# Single changes to a nanobody against a myotubularin phosphatase domain-containing protein

The target is a myotubularin phosphatase domain-containing protein from Amniota, possibly just one domain of it.

Target sequence: MKTTEWRLSYVNKEFSVCSSYPPVVIVPESVSDDELRRVATFRQGGRFPVLSYYHTKNKMVIMRSSQPLTGTNGRRCREDEKLINATLRHGFRGYIIDTRSLNVAQQARAKGGGFEQEVHYPMWRRIHKCIERPVWTSWLPTATIHIIVKL

Starting nanobody, numbered sequentially along the chain: QVQLVESGGGLVQAGGSLRLSCAASGRTDHIFALGWFRQAQGKEREFVATIFGPGGLTYYTNSVKGRFTISRDDATNTVYLQMNSLKPEDTAIYYCAAAPSIGGILDGGNSGYGYWGQGTQVTVSS

Computed backbone of the complex, before any changes:
């Protein structure tokens, strides 16, 4: 069974990509810093998906990001799809949890935002929950949480 | 709640080696990172090394790269710092620290580390 290999990335050194992120983040090894920069232009506030939580025993992974900037035209970012898919492993189930209701997420498209569309992220299951900001994620304001759970 | 207990400090000649241990107890399943800091007399506490849960990824301050190795034994919940080629400037109190999340710990500061040990003295004589 193939597992995700992780790496440190210094792409945000001096806060040049995302002012709210640490200068060093953990991302899948298969995604280059140039690809991360492209993802940052597709994510609100430059908040590209980064590792937020890792459970050492059950191998559960949580990635956090902002909403994708799909707009009304349904723009896509292939590097964003690559990054999110790099966290999905055989024997695990992937969920995208949007902390907004579906109605609010759909309305965000008119303002240039949006949500991860199934046609572009078909391996992922979407859940819309009106979740107040969780304490365990207090360092990152988030609209989207990516959870990988072992089957 | 996590408790950290360091051991393995002592007096060593320059060029020698020491292995520090940090035994973690309590709710260790939620620890994202375990690290070592050091504080020389009259100086601020500084980052030395960190080991992360995912893939055993490690991160070192530049002055110890190639000389120090951080490792973890999951069976005993113990983190080690193998210190080789020791220099007098490595003399310090070494602290073990634990972080439940990634926020703040990768900027070289100590703000993301919520649990600390009492420290163990390492003295390197010339």
């Amino acid at each position: 069974m193939k597992t995700t290999e992780w790496r440190l990335s210094y792409v945000n050194k001096e806060f040049s990509v995302c002012s709210s992120y640490p200068p060093v983040v953990i991302v899948p090894e298969s995604v280059s810093d140039d690809e991360l920069r492209r993802v940052a232009t597709f994510r609100q506030g430059g908040r590209f998906p980064v590792l937020s939580y890792y459970h050492t025993k059950n191998k559960m992974v949580i990635m956090r990001s902002s909403q994708p900037l799909t707009g009304t035209n349904g723009r896509r970012c292939r590097e964003d799809e690559k990054l999110i898919n790099a966290t999905l492993r055989h024997g695990f189930r992937g969920y995208i949890i949007d902390t907004r209701s579906l109605n609010v997420a759909q309305q965000a498209r008119a303002k240039g935002g949006g949500f991860e569309q199934e046609v572009h992220y078909p391996m992922w299951r979407r859940i819309h929950k009106c979740i107040e900001r969780p304490v365990w994620t207090s360092w990152l304001p988030t609209a989207t949480i990516h959870i990988i759970v072992k089957l | 709640q996590v408790q950290l207990v360091e051991s393995g400090g002592g007096l060593v000649q320059a060029g020698g080696s020491l292995r520090l241990s940090c035994a973690a107890s309590g709710r260790t399943d939620h620890i994202f990172a375990l690290g070592w800091f050091r504080q020389a007399q009259g100086k601020e506490r500084e980052f030395v090394a960190t080991i992360f849960g995912p893939g055993g990824l490690t991160y070192y301050t530049n002055s110890v790269k190639g000389r120090f190795t951080i490792s973890r034994d999951d069976a005993t919940n113990t983190v080690y710092l193998q210190m080789n080629s020791l220099k007098p400037e490595d003399t310090a109190i070494y602290y073990c620290a634990a972080a439940p999340s990634i926020g703040g710990i990768l900027d070289g500061g100590n703000s993301g580390y919520g649990y600390w040990g009492q420290g163990t003295q390492v003295t390197v004589s010339s």

All the structures and effects described here come from computation, and none has been measured in an experiment.

## Trial 1: G103->S

G103->S in the binder is expected to lower affinity for the target. In the starting design, this CDR3 glycine has no consistent contact with the target. With serine, the binder cannot be placed reliably, so there are no new contacts to explain the drop. Glycine allows backbone shapes that other residues find costly, which may matter in this version of the loop. The starting design remains the reference, meaning the best design so far and the basis for the next trial.

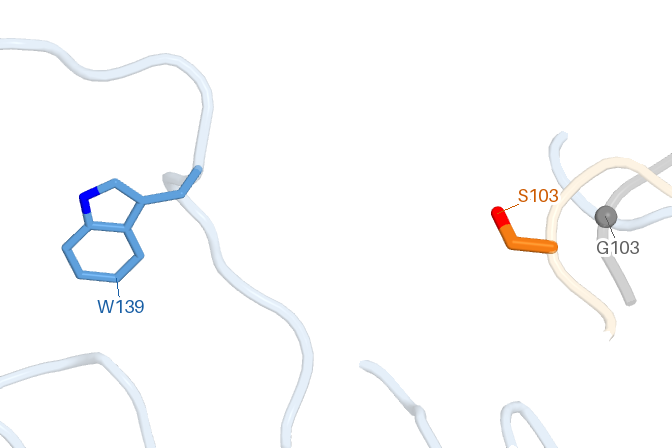
Binder change G103->S near target W139, with the old residue in gray, the new side chain in orange and the target in blue. These views use one predicted model apiece and draw its polar contacts as dashes; only those that persist from model to model count as bonds in the text.

## Trial 2: L57->M

For the L57->M variant, binding is predicted to deteriorate. The binder's L57, in CDR2, rests against the target's strand residues R7, L8 and I26. Methionine is also hydrophobic, but it is longer, unbranched and more flexible, and the variant has no dependable bound model. The site may need leucine's shape as well as its nonpolar character. L57 stays.

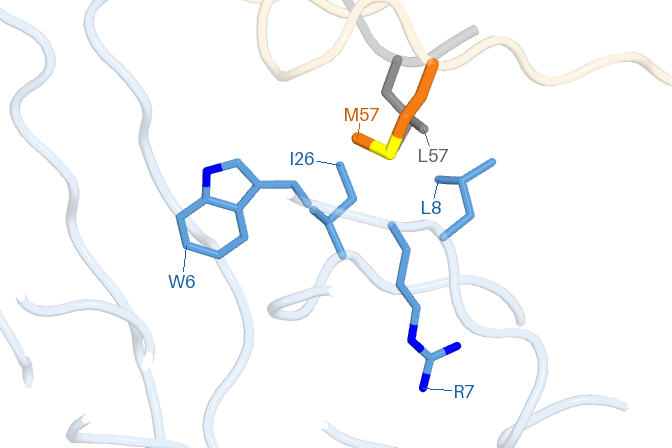
Binder change L57->M with target W6, R7, L8 and I26.

## Trial 3: L57->H

In terms of predicted binding, L57->H makes the binder inferior to the reference. A flat, polar ring replaces the aliphatic group lying against target R7, L8 and I26, and again no trustworthy arrangement of the complex emerges. Together with the methionine result, this suggests a preference for a compact, branched hydrophobe, and leucine is retained.

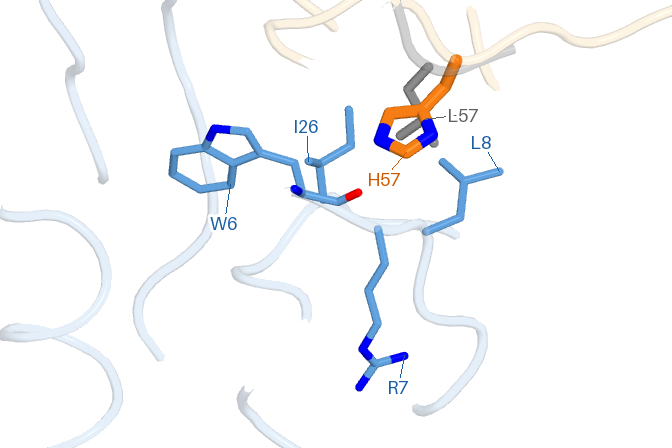
Binder change L57->H with target W6, R7, L8 and I26.

## Trial 4: I102->H

I102->H is expected to leave affinity about where it was. The binder's I102, in CDR3, sits against target I26 and S52. Histidine keeps the S52 contact and exchanges I26 for target L51, which looks like a roughly even trade. With no clear gain, the change is not carried forward.

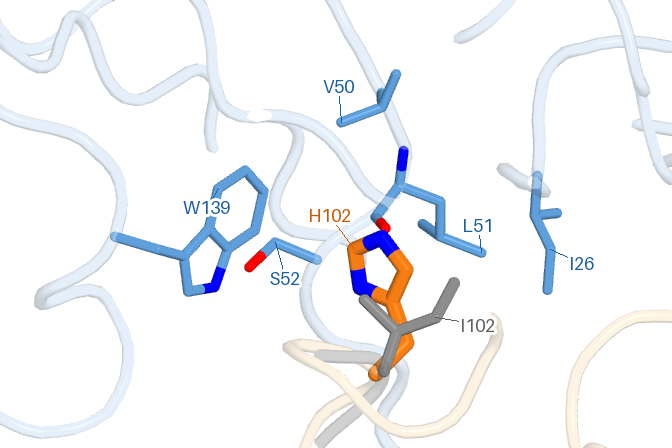
Binder change I102->H with target I26, V50, L51, S52 and W139.

## Trial 5: I102->S

With I102->S, modelled binding deteriorates. Serine has little surface with which to replace isoleucine's packing against target I26 and S52, and the variant's position on the target is uncertain. Since the polar histidine is tolerated here, lost bulk is a likelier cause than polarity alone. The reference is unchanged.

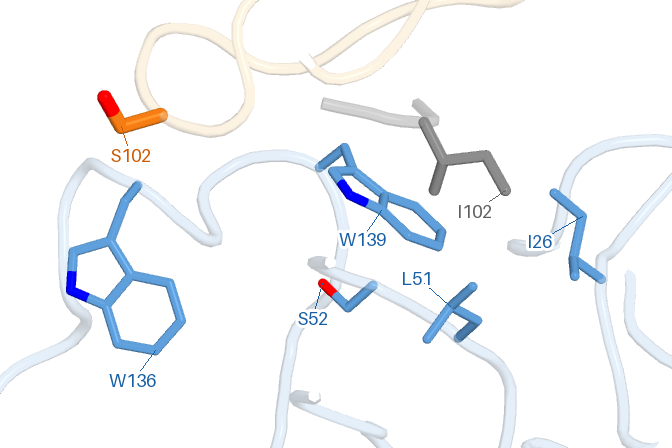
Binder change I102->S, with the variant laid onto the earlier design's pose, beside target I26, L51, S52, W136 and W139.

## Trial 6: G104->I

G104->I leaves the binder about on par with the reference in predicted binding. Neither glycine nor isoleucine at this CDR3 position keeps up a contact with the target. Nearby, the binder's L106 loses its packing against target V25, apparently at little cost. The added side chain finds nothing to hold, and it is not kept.

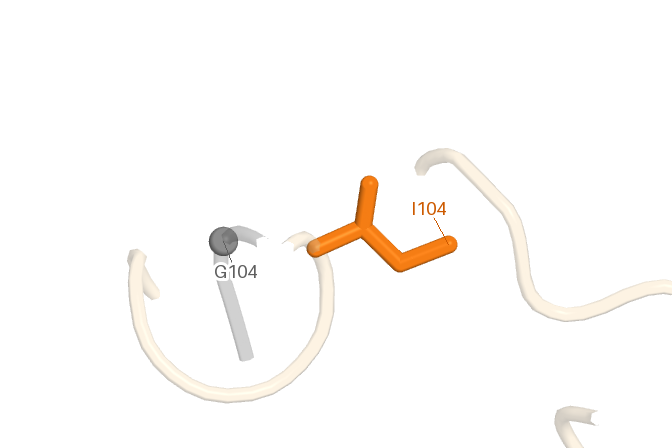
Binder change G104->I, with no target residue close enough to be drawn.

## Trial 7: I102->F

I102->F in the binder is expected to raise affinity for the target. The contacts do not explain this. Where isoleucine lies against target I26 and S52, phenylalanine only grazes S52, and the binder's L106 also comes away from target V25. A large aromatic ring does fit the earlier suggestion that this position benefits from bulk, but that is only an inference. I102->F is carried forward in the new reference.

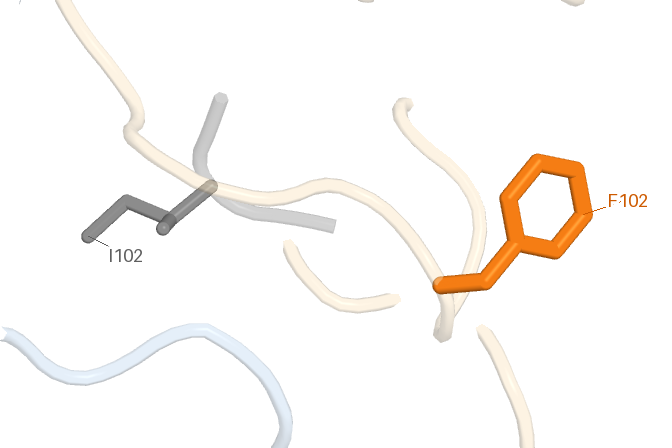
Binder change I102->F, with the old binder laid onto the new pose and no target residue close enough to be drawn.

## Trial 8: Y59->F

For the Y59->F variant, computed binding deteriorates sharply. In the reference, the binder's Y59 in CDR2 lies against target L8, Y10 and V24. Phenylalanine keeps the ring and lacks only the hydroxyl, yet the complex can no longer be modelled with confidence.

No hydrogen bond to the target is evident for that hydroxyl, so the contacts leave the size of the loss unexplained. It may help orient the ring or suit a partly solvated edge. Either way, a conservative change is not automatically a safe one. Y59 stays.

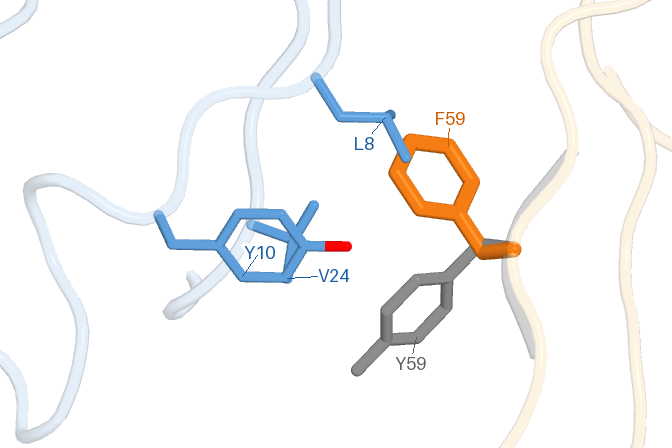
Binder change Y59->F, with the variant laid onto the earlier design's pose, beside target L8, Y10 and V24.

## Trial 9: D107->F

D107->F is predicted to leave the binder roughly level with the reference. The CDR3 aspartate rests against target P23, whereas phenylalanine finds no lasting partner. Removing both the charge and the contact has little effect, which suggests that this position is peripheral. The change is not adopted.

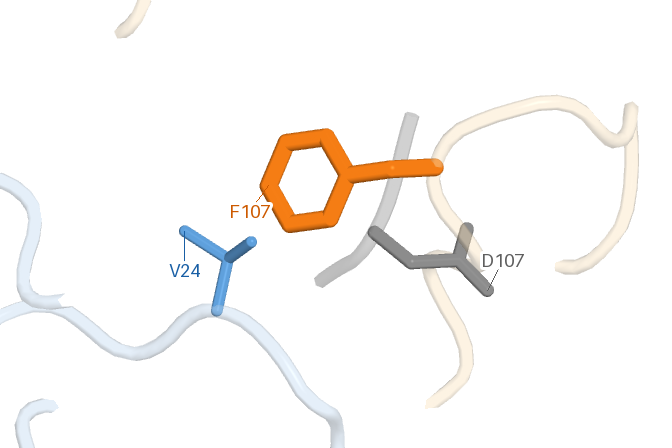
Binder change D107->F near target V24, with the old binder laid onto the new pose.

## Trial 10: P54->I

P54->I is expected to raise affinity for the target. Proline and isoleucine at this CDR2 position both meet target W6, L51 and Y54, an aromatic and aliphatic patch on the strands. Elsewhere, target I26 loses contact with the binder's F32 and gains contact with its F102.

Isoleucine may fill the hydrophobic patch better, or release from proline's backbone constraint may let the loops settle differently. This trial cannot separate the two ideas. The reference now carries P54->I/I102->F.

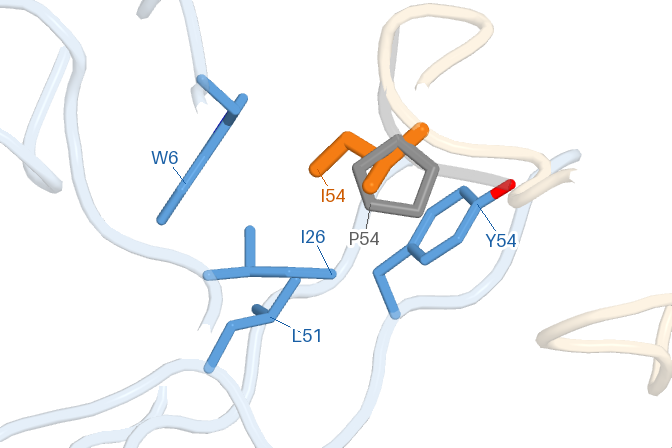
Binder change P54->I with target W6, I26, L51 and Y54.

## Trial 11: F102->L

For the F102->L variant, binding is predicted to weaken. In the current reference, the binder's F102 nestles against target P22, I26 and S52, and its backbone forms a hydrogen bond with the backbone of S52. Leucine maintains none of this, and a new contact between binder L106 and target P22 does not make up for it.

Hydrophobicity alone seems insufficient here. The ring may hold the loop where the backbones can pair, which would explain how a side-chain change removes a main-chain bond. F102 stays.

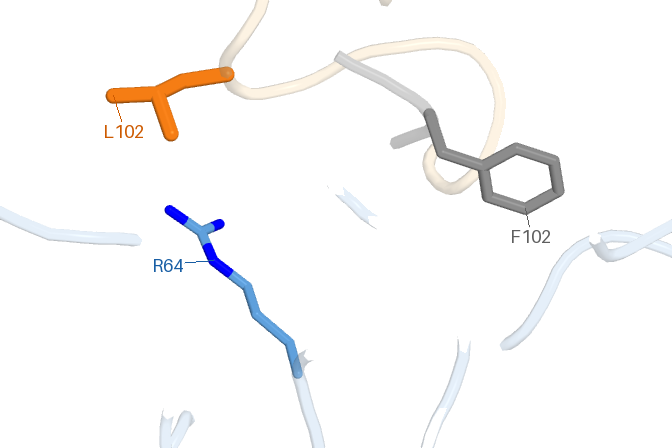
Binder change F102->L near target R64, with the old binder laid onto the new pose.

## Trial 12: G104->I

In terms of predicted binding, G104->I makes the binder far inferior to the reference. The glycine brushes target W139, while isoleucine brushes target P22 instead, and the binder's F102 loses its packing against target I26.

The same change is about neutral in the starting design. With P54->I/I102->F present, CDR3 may adopt a shape that cannot take a bulky, beta-branched residue without disturbing F102. G104 is retained.

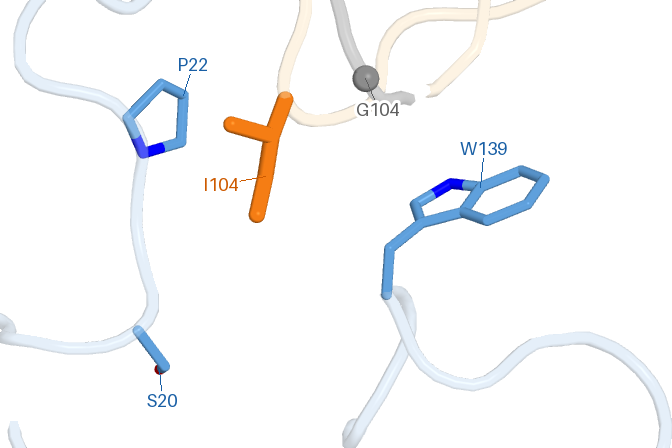
Binder change G104->I with target S20, P22 and W139.

## Trial 13: F32->W

F32->W in the binder is expected to lower affinity greatly. The CDR1 phenylalanine sits against target L51, Y53 and Y54. Tryptophan keeps Y54 and reaches target I26, but gives up L51 and Y53. The losses spread: binder D29 leaves target H55, and binder F102 leaves target P22 and I26.

A plausible reading is that the larger ring does not fit phenylalanine's place and competes with F102 for the space around I26. The reference keeps F32.

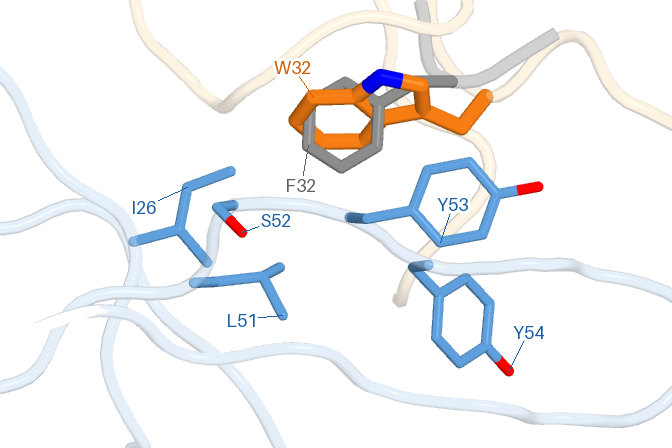
Binder change F32->W with target I26, L51, S52, Y53 and Y54.

## Trial 14: H30->G

With H30->G, modelled binding deteriorates. The CDR1 histidine makes only light contact with target Y53 and H55, and glycine loses even that. The binder's D29 gains a backbone hydrogen bond to target T56, while its F102 loses contact with target P22. Glycine may loosen CDR1 enough to shift how the binder sits, at a cost that the new hydrogen bond does not repay. H30 stays.

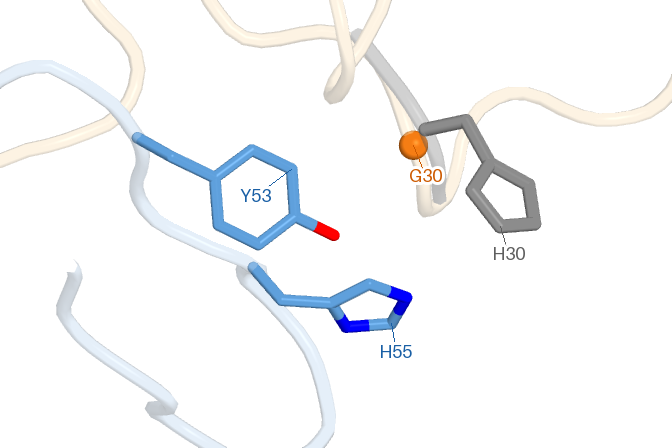
Binder change H30->G with target Y53 and H55.

## Trial 15: I31->V

I31->V is predicted to make the binder inferior to the reference. Both side chains at this CDR1 position merely skim target T56, so the contacts offer no explanation. Isoleucine's extra carbon might support the loop from within the nanobody. The change is dropped.

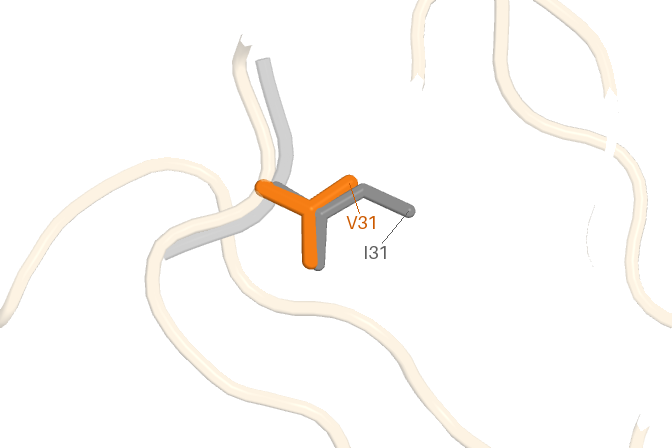
Binder change I31->V, with no target residue close enough to be drawn.

## Trial 16: S101->N

S101->N is expected to lower affinity for the target. Serine and asparagine at this CDR3 position make the same glancing contacts with target Y53 and S52, leaving the cause unclear. The longer amide may be harder to accommodate next to the binder's F102. S101 stays.

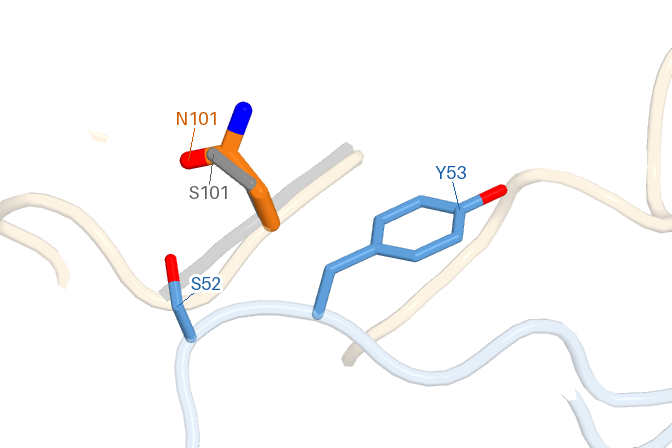
Binder change S101->N with target S52 and Y53.

## Trial 17: G103->S

For the G103->S variant, binding is predicted to improve. The glycine only grazes target W139, whereas serine lies against target W136 and forms a hydrogen bond to target S138. The binder's F102 also gains packing against target V25. A small side chain with a hydroxyl seems well suited to this target loop, where a polar partner sits between tryptophans.

The same change is unfavorable in the starting design. Presumably P54->I and I102->F, alone or together, position CDR3 so that serine can reach these partners. G103->S is carried forward.

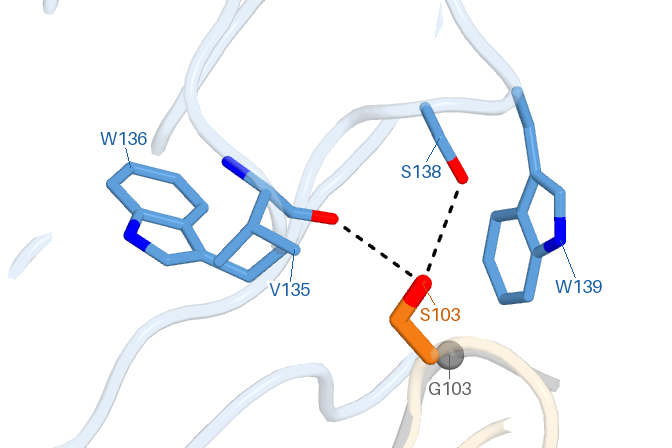
Binder change G103->S with target V135, W136, S138 and W139.

## P54->I/I102->F/G103->S

The best design overall combines P54->I/I102->F/G103->S. It is predicted to bind far better than the starting nanobody, and its interface is modelled with confidence.

Final sequence: QVQLVESGGGLVQAGGSLRLSCAASGRTDHIFALGWFRQAQGKEREFVATIFGIGGLTYYTNSVKGRFTISRDDATNTVYLQMNSLKPEDTAIYYCAAAPSFSGILDGGNSGYGYWGQGTQVTVSS

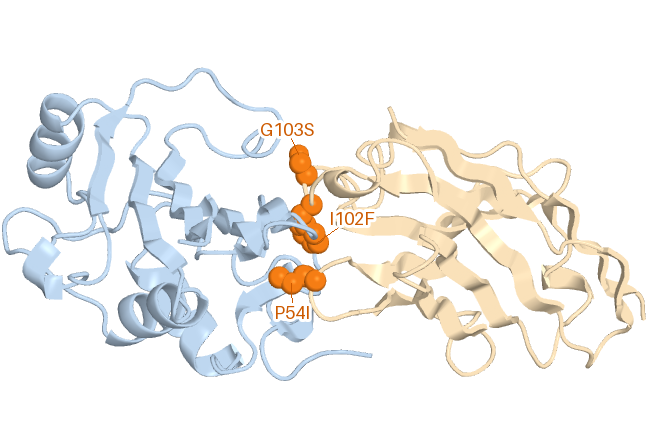
The whole final complex, with the target in pale blue, the binder in pale orange and the side chains that differ from the start as orange spheres.

## What this target wants from a binder

The predictions favor closely fitted hydrophobic side chains across the target's strands. In the binder's CDR2, that means isoleucine at 54 against target W6, L51 and Y54, leucine at 57 against target W6, R7 and I26, and tyrosine at 59 against target L8, Y10 and V24. In CDR1, phenylalanine at 32 suits target L51, Y53 and Y54. The binder's D29, F52 and L106 also meet target H55, I26 and V24 respectively, though no trial tests alternatives to them.

In CDR3, the predictions favor a hydrophobic aromatic ring flanked by small polar residues. The binder's F102 contacts target V25, I26, S52 and W139 and pairs its backbone with that of S52. On either side, S101 and S103 rest against target W136, and S103 adds a hydrogen bond to target S138. The benefit of S103 appears only in the design that already has I54 and F102, so a rejected change can be worth retrying once its surroundings differ.

In the binder, the predictions argue against enlarging F32 to tryptophan, removing the hydroxyl of Y59, replacing L57 with methionine or histidine, and putting serine or leucine at 102. They also favor keeping H30, I31, S101 and, in the remodelled CDR3, G104, since changing a residue that only lightly meets the target can still cost predicted affinity.